Mutating a nanobody against an Actinomycetes flavin reductase

An arginine on a helix near the start of this flavin reductase offers a binder two things: a positive tip to pair with and a long stem to lean against. A nanobody is modelled against it and the surrounding surface. All structures and binding effects described here are computed predictions, not experimental findings.

The target: MTQDTGVTLDSYGLRRIFGLFATGVTVITSIGSDGNWIGKTVNSFTSVSLAPPRVLFCVHQDSPMLHVLRERRVFAVNILEEGQEGVSRAFASRNGPRFGATECSTGDTGVPILNEALGFLECHVVAEHDGGDHAIVIGQVARVGRLRGERPLTFFNSAHTRLIS

The starting nanobody: QVQLVESGGGLVQAGGSLRLSCAASGATLSLFDMTWFRQAPGKEREFVAAVDYTGSSTTYLPSVKGRFTISRDNAKNTVYLQMSSLKPEDTAVYYCGGIDVDNFPRGPEPDYWGQGTQVTVSS

Structure prediction before any mutation:
Amino acid sequence: MTQDTGVTLDSYGLRRIFGLFATGVTVITSIGSDGNWIGKTVNSFTSVSLAPPRVLFCVHQDSPMLHVLRERRVFAVNILEEGQEGVSRAFASRNGPRFGATECSTGDTGVPILNEALGFLECHVVAEHDGGDHAIVIGQVARVGRLRGERPLTFFNSAHTRLIS
Amino acid sequence: QVQLVESGGGLVQAGGSLRLSCAASGATLSLFDMTWFRQAPGKEREFVAAVDYTGSSTTYLPSVKGRFTISRDNAKNTVYLQMSSLKPEDTAVYYCGGIDVDNFPRGPEPDYWGQGTQVTVSS
């Protein structure tokens, strides 16, 4: 069969297929050696283990976040609440504001925690693996919290969306 | 501030050729998978072509495959769409889009868009 469905094994085609897998949205936060906060929106977050409590996420090999994590080895996962599409876009954009418009608390490790998030996990880096153009960062969970809201921000079909109650 | 600016559109006879350019500023193109979309009057914006940040992988809308070629020149911070064998159905505003490679996996929607350049193909 030579019928072209518009789905190919290339970056664009892969992004189309990956977008079919509905996800939550998270902002990974950390703190640099200079004391400045850093944040990066990802939708690659996943749970790995309960005992010991471990999670993972992926960032591009050239991401500034990866450099911070290699030095400071601490981060938080902020699980976004359904009203936080603006926060998601701000931490995904190279043009957006960083932390000036977002209310944060300081975690035990100095990392920012987004006060309006649904919940958070405060973590230490325990491993980094080569995933190709992205690194896989494994974290061990040290602290967790449930914060605000009832429903998550979600991402499906290349768009932010929300759960139907 | 990342900005994308298209140029090279215009009026052309059916069977003719055009080369569109998309110049980037505020960041190097090595940070982006680059795309072209088009929108004809009264229709939704549709994907035309993409090239990944390395330049090694390209994707095309089936109806333009073999007629259009996307390419990138990182030294000039510019992406091109070479269009040949143009048809009246190719008439549209053409938009350049950039997908930040650090936002994987977000799907194929560009994070940054140009303002567009008009291509009109007369019969």

Both chains are numbered sequentially, without an antibody numbering scheme. The target's arginine is Arg15, and at the outset it pairs with the binder's Asp33 in CDR1. The target's nearby Tyr12 meets CDR2, CDR3 and the framework, while the long CDR3 reaches on to the target's Lys40, His60, Arg94 and Phe155. Each mutant is built on the best design so far, called the template, and compared with it.

Variant V101T+R106S is predicted to be affinity-lowering. In CDR3, Val101 rests on the target's His60 and Arg106 on its Phe155, whereas threonine and serine only graze them. The binder's Pro105 also loses its backbone hydrogen bond to the target's Asn43. Removing Arg106 takes a positive charge away from the target's Arg89, but any relief seems outweighed by the lost packing.

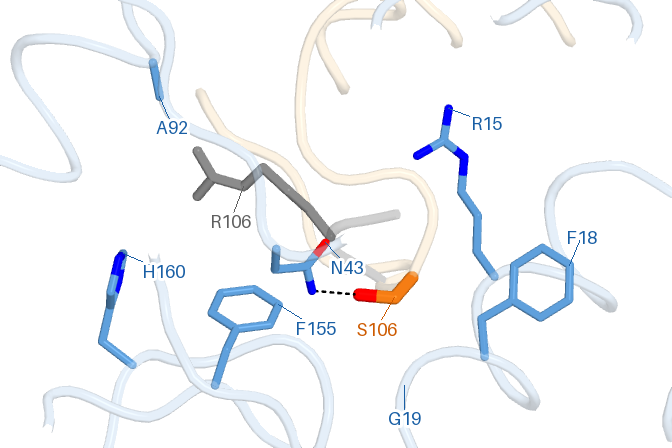
R106S near the target's Arg15, Asn43 and Phe155, with the old side chain in gray, the new one in orange and target residues in blue. Each close-up shows one of several predicted models, with close polar atoms joined by dashes; some don't hold up in repeat predictions, and the text doesn't count them.

After T58L+I99F, the binder is expected to bind about as before. Thr58 in CDR2 hardly reaches the target, and leucine finds no lasting contact. In CDR3, phenylalanine keeps the packing of Ile99 on the target's Arg15 and extends it to Tyr12. The binder's Phe37 gains contact with that tyrosine while its Thr59 loses it, so the changes may cancel. The template stays.

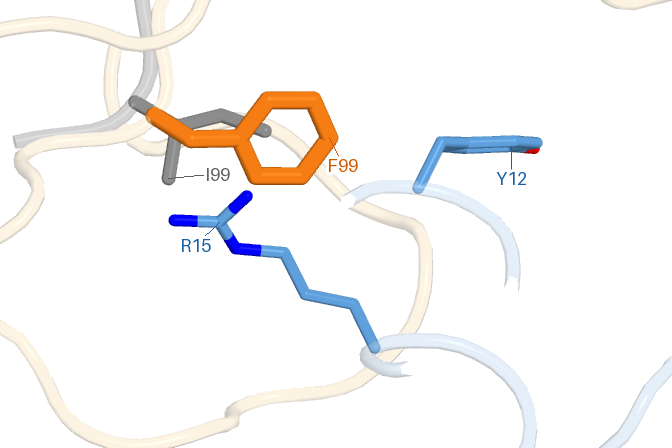
I99F beside the target's Tyr12 and Arg15.

Applied to this binder, D102N+G107Y is predicted to be highly detrimental. Asp102 in CDR3 forms a salt bridge with the target's Lys40 and hydrogen bonds with its His60 and Ser63. Neutral asparagine still bonds to Lys40 and His60 but gives up the salt bridge and Ser63. Tyr107 takes over the target's Phe155 from the binder's Arg106, and Pro105 lets go of the target's Asn43. Lost charge, added bulk or both could be responsible.

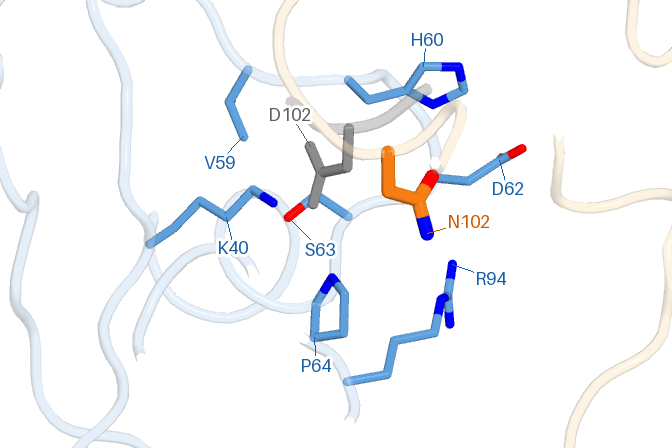
D102N among the target's Lys40, His60 and Ser63.

Taken on its own, T59F appears to disfavor binding strongly in the prediction. Thr59 in CDR2 hydrogen-bonds to the target's Asp10 and fits against both Asp10 and Tyr12. With phenylalanine, the binder cannot be placed reliably, so there are no new contacts to read. A large ring without a hydroxyl plausibly suits this close, partly polar spot poorly.

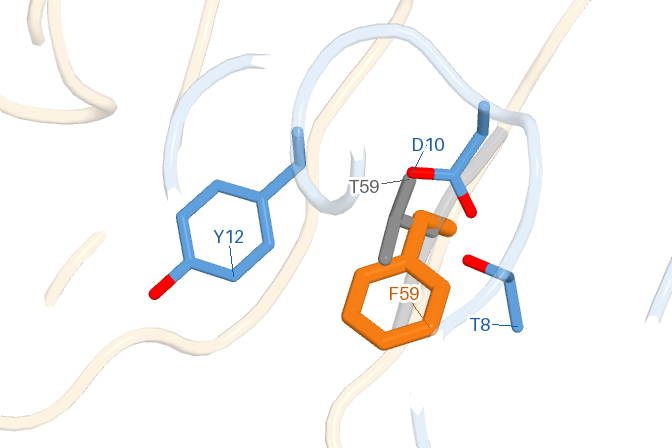
T59F near the target's Asp10 and Tyr12.

As I read the predictions, S57V+Y112F is a large loss for binding. Ser57 in CDR2 brushes the target's Asp10 and Ser11, and Tyr112 in CDR3 hydrogen-bonds to the backbone of its Arg94. Both mutations remove a hydroxyl, and again no dependable pose emerges, leaving it unclear which matters more.

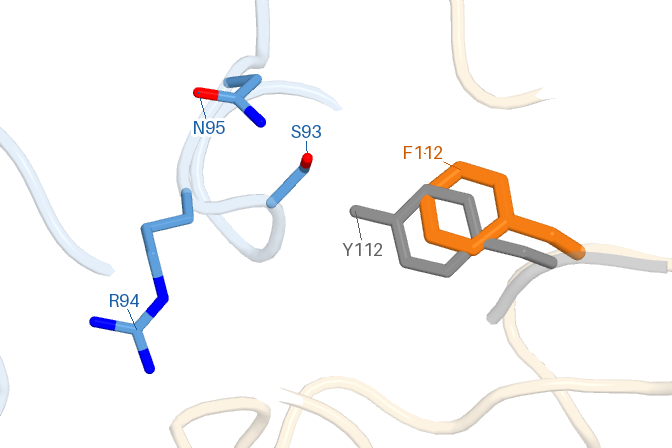
Y112F beside the target's Ser93, Arg94 and Asn95.

Variant N103Y+Y112T is modelled as affinity-lowering. Asn103 in CDR3 hydrogen-bonds to the target's Lys40 and the backbone of Ala92. Tyrosine replaces those bonds with packing on Thr41 and Ala92, while the short Thr112 no longer reaches the target's Arg94. The added surface apparently does not repay the lost hydrogen bonds.

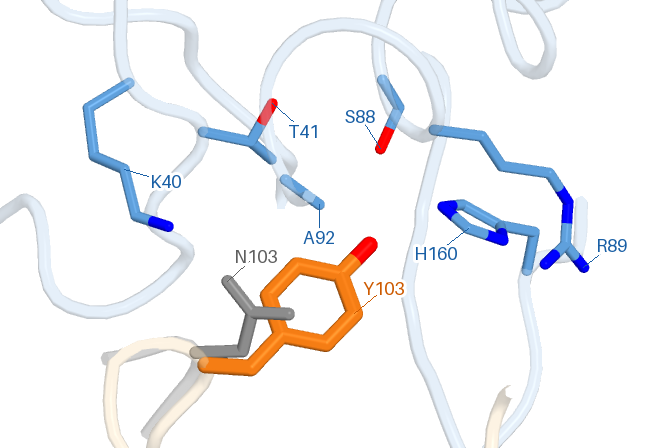
N103Y among the target's Lys40, Thr41 and Ala92.

After S57R+P105L, the binder is predicted to bind more loosely. Arg57 reaches the backbone of the target's Leu9. Where Pro105 touches the target's Phe18 and bonds to Asn43, leucine settles against Val25, Thr41, Val42, Asn43 and Phe155. Meanwhile, the binder's Thr59 stops packing on the target's Asp10 and Tyr12, and Asn103 loses its bond to the target's Lys40. New contacts can come at the expense of existing ones.

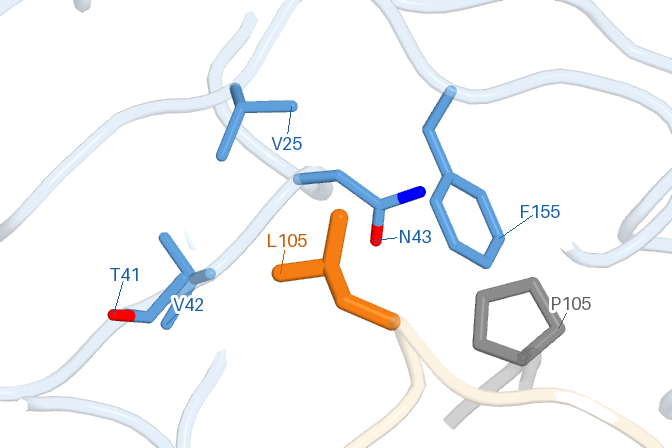
P105L against the target's Val25, Thr41, Val42, Asn43 and Phe155, with the old binder laid onto the new pose.

Applied to this binder, N103D is predicted to be detrimental. An acid near the target's Lys40 looks attractive, yet aspartate loses the bonds that asparagine makes to Lys40 and Ala92. The binder's Pro105 also slips off the target's Phe18 and Asn43. Aspartate cannot donate a hydrogen bond to a backbone carbonyl, which suggests that this position benefits from the amide, as tyrosine also hints.

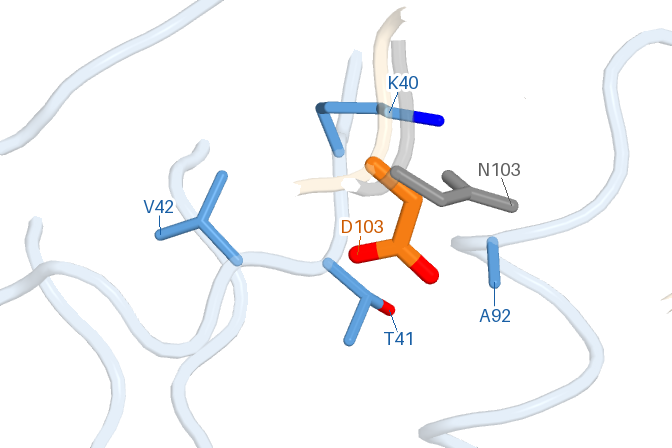
N103D near the target's Lys40 and Ala92.

Taken together, D33G+P108V appears to disfavor binding in the model. Glycine erases the salt bridge from Asp33 to the target's Arg15 and the hydrogen bond to its Ser11. In CDR3, valine covers the same target residues as Pro108: Tyr12, Arg15 and Arg16. The missing acid is the likelier cause, though neither mutation is tested alone.

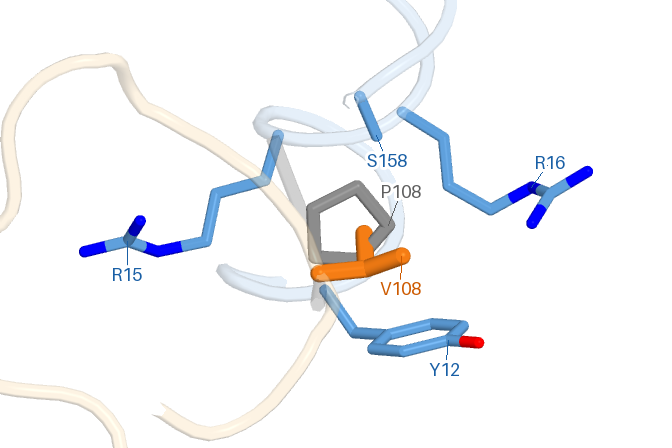
P108V against the target's Tyr12, Arg15 and Arg16.

The way I see it, I99T+R106N is a predicted loss for binding. Threonine, smaller and more polar than Ile99, only skims the target's Arg15. Asn106 hydrogen-bonds to the target's Asn43, but the binder's Pro105 loses its own bond there, and position 106 no longer rests on the target's Phe155. One hydrogen bond replaces another while packing dwindles.

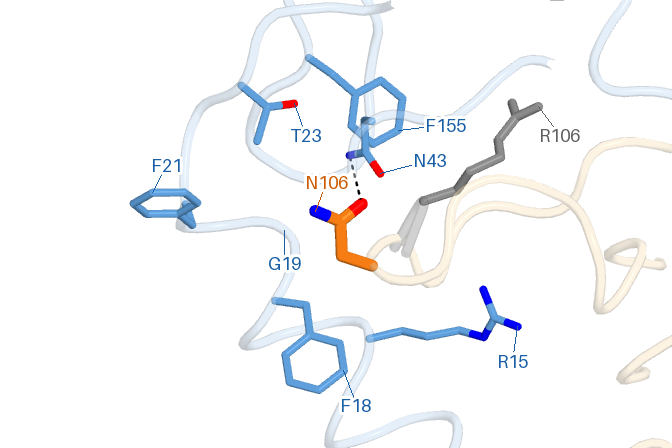
R106N near the target's Phe18, Asn43 and Phe155.

Variant L31D+I99S is predicted to be strongly affinity-lowering. Leu31 in CDR1 lies against the target's Arg94, and aspartate stays there without forming a salt bridge. Ser99 largely withdraws from the target's Arg15, and the binder's Arg106 comes off the target's Phe155. Giving up hydrophobic cover on these arginines, with no charge pairing in return, may explain the drop.

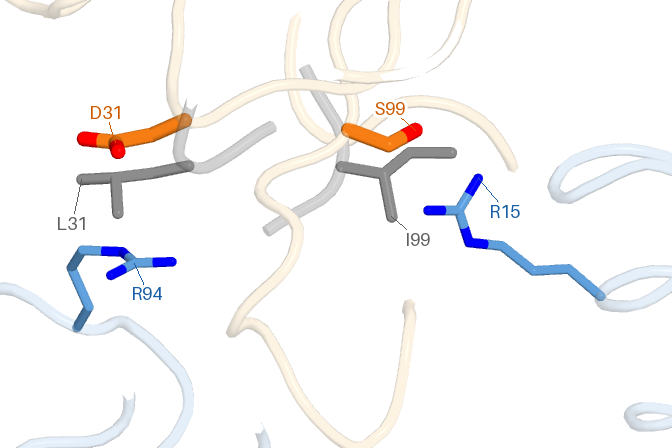
L31D+I99S with the target's Arg15 and Arg94.

After I99R, the binder is predicted to bind less tightly. Like isoleucine, arginine packs on the target's Arg15, but it brings positive charges together. A new contact between the binder's Tyr53 and the target's His60 does not rescue it. Together with the phenylalanine, threonine and serine mutants, this suggests that position 99 prefers a sizeable nonpolar side chain.

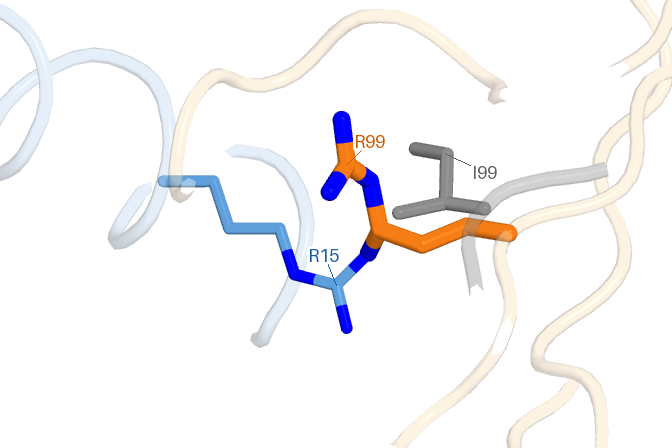
I99R beside the target's Arg15.

Applied to this binder, F32I is expected to be detrimental to binding. Phe32 in CDR1 has only a faint contact with the target's Arg94, and isoleucine has no lasting one. Further off, the binder's Asp100 and Asp102 gain hydrogen bonds, while Asn103 and Arg106 lose the target's Lys40 and Phe155, respectively. The direct contacts explain little; the ring may help support CDR3.

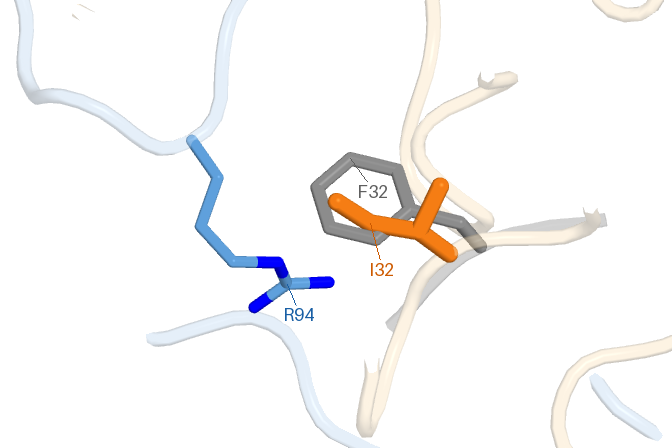
F32I near the target's Arg94.

Taken on its own, P108A appears to favor binding in the model. Alanine keeps the packing on the target's Tyr12, eases off Arg15 and Arg16, and makes a backbone hydrogen bond to Ser158. The binder's Gly107 gains a backbone bond to the target's Arg15, although Asp33 loses its bond to the target's Ser11. Removing proline frees a backbone NH and relaxes the loop. Valine also frees that NH without making the bond, so small size may matter too. This mutant becomes the template.

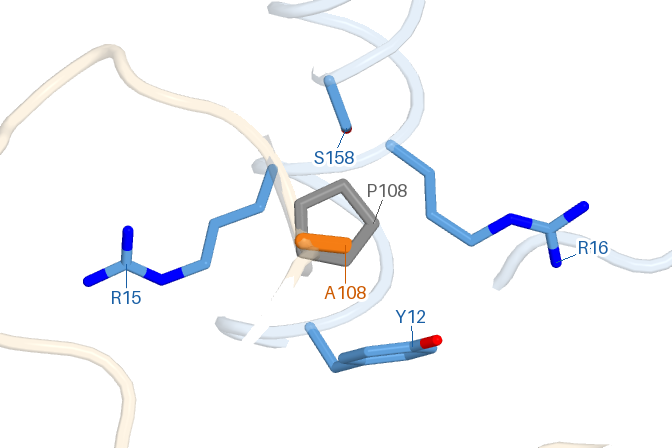
P108A among the target's Tyr12, Arg15, Arg16 and Ser158.

To my eye, R106F+G107S is a predicted gain for binding. Arg106 rests on the target's Phe155, and phenylalanine moves to its Phe18. Ser107 keeps glycine's backbone bond to the target's Arg15 and adds packing on Phe155 and Ser158, so both target rings are now covered. Unlike serine or asparagine at 106, phenylalanine offers a broad nonpolar face, and serine at 107 is far less bulky than tyrosine. The credit cannot be split, and both mutations join the template.

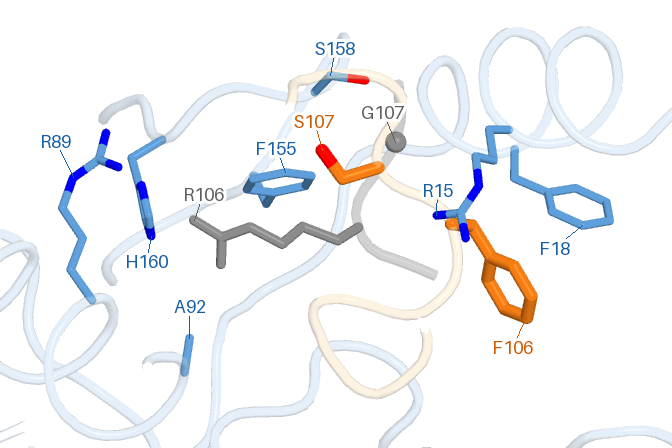
R106F+G107S among the target's Arg15, Phe18, Phe155 and Ser158.

Variant D100E+P105G is predicted to be affinity-enhancing. In CDR3, the longer Glu100 keeps the salt bridge to the target's Arg94, with less packing. Pro105 by now only grazes the target, as does glycine. The binder's Asp102 trades packing on the target's Lys40 for a salt bridge to Arg94, and Asn103 gains a hydrogen bond to the target's Arg15. The binder's Leu31 and Tyr53 lose their packing. Extra reach and flexibility may let the loop settle differently, and both mutations are kept.

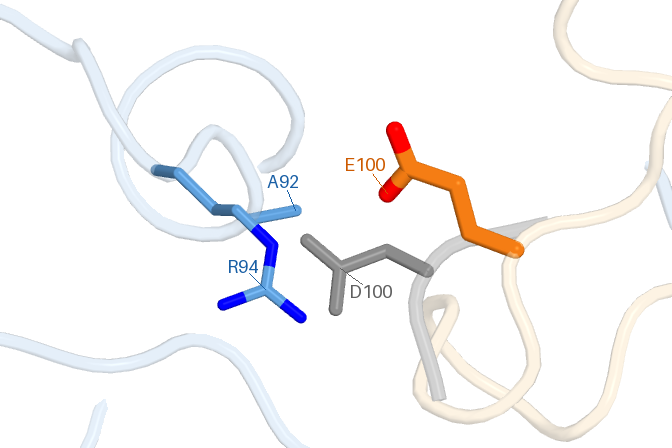
D100E beside the target's Ala92 and Arg94.

The best design overall carries D100E+P105G+R106F+G107S+P108A, all in CDR3. It is predicted to bind far better than the starting nanobody, and its interface is modelled with confidence.

The final nanobody: QVQLVESGGGLVQAGGSLRLSCAASGATLSLFDMTWFRQAPGKEREFVAAVDYTGSSTTYLPSVKGRFTISRDNAKNTVYLQMSSLKPEDTAVYYCGGIEVDNFGFSAEPDYWGQGTQVTVSS

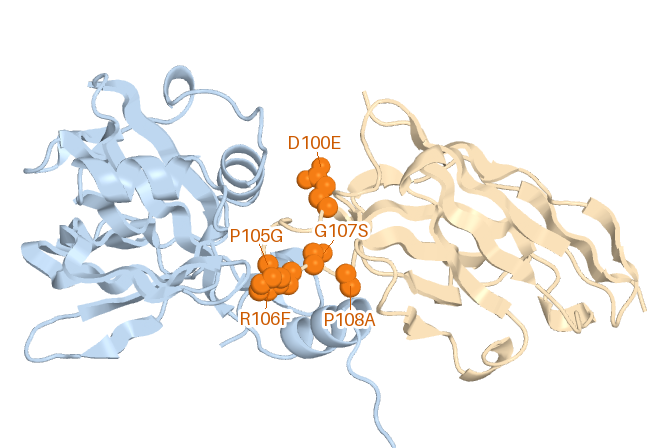
The whole final complex, with the target in pale blue, the binder in pale orange and the side chains that differ from the start as orange spheres.

The predictions favor a binder that surrounds the target's Arg15 with an acid at 33, a sizeable nonpolar side chain at 99, an amide at 103 and a backbone hydrogen bond from 107. The target's Tyr12 is cradled by the binder's Thr35, Phe47, Ala50 and Thr59, the last also bonding to the target's Asp10. The target's Arg94 pairs with acids at binder positions 100 and 102.

Nonpolar patches on the target are matched by aromatic rings. The binder's Phe104, never mutated, ends up against the target's Val25, Thr41, Val42 and Phe155, while Phe106 covers the target's Phe18 and His134. Around those rings, the predictions favor small residues at 105, 107 and 108, with alanine's backbone reaching the target's Ser158.

They argue against bulk at 59, positive charge at 99, an acid at 103 and replacing Phe32 with isoleucine. With less certainty, since these come from paired mutations, they also discourage small polar residues at 99 or 106, large ones at 105 or 107, and removing the acids at 33 and 102.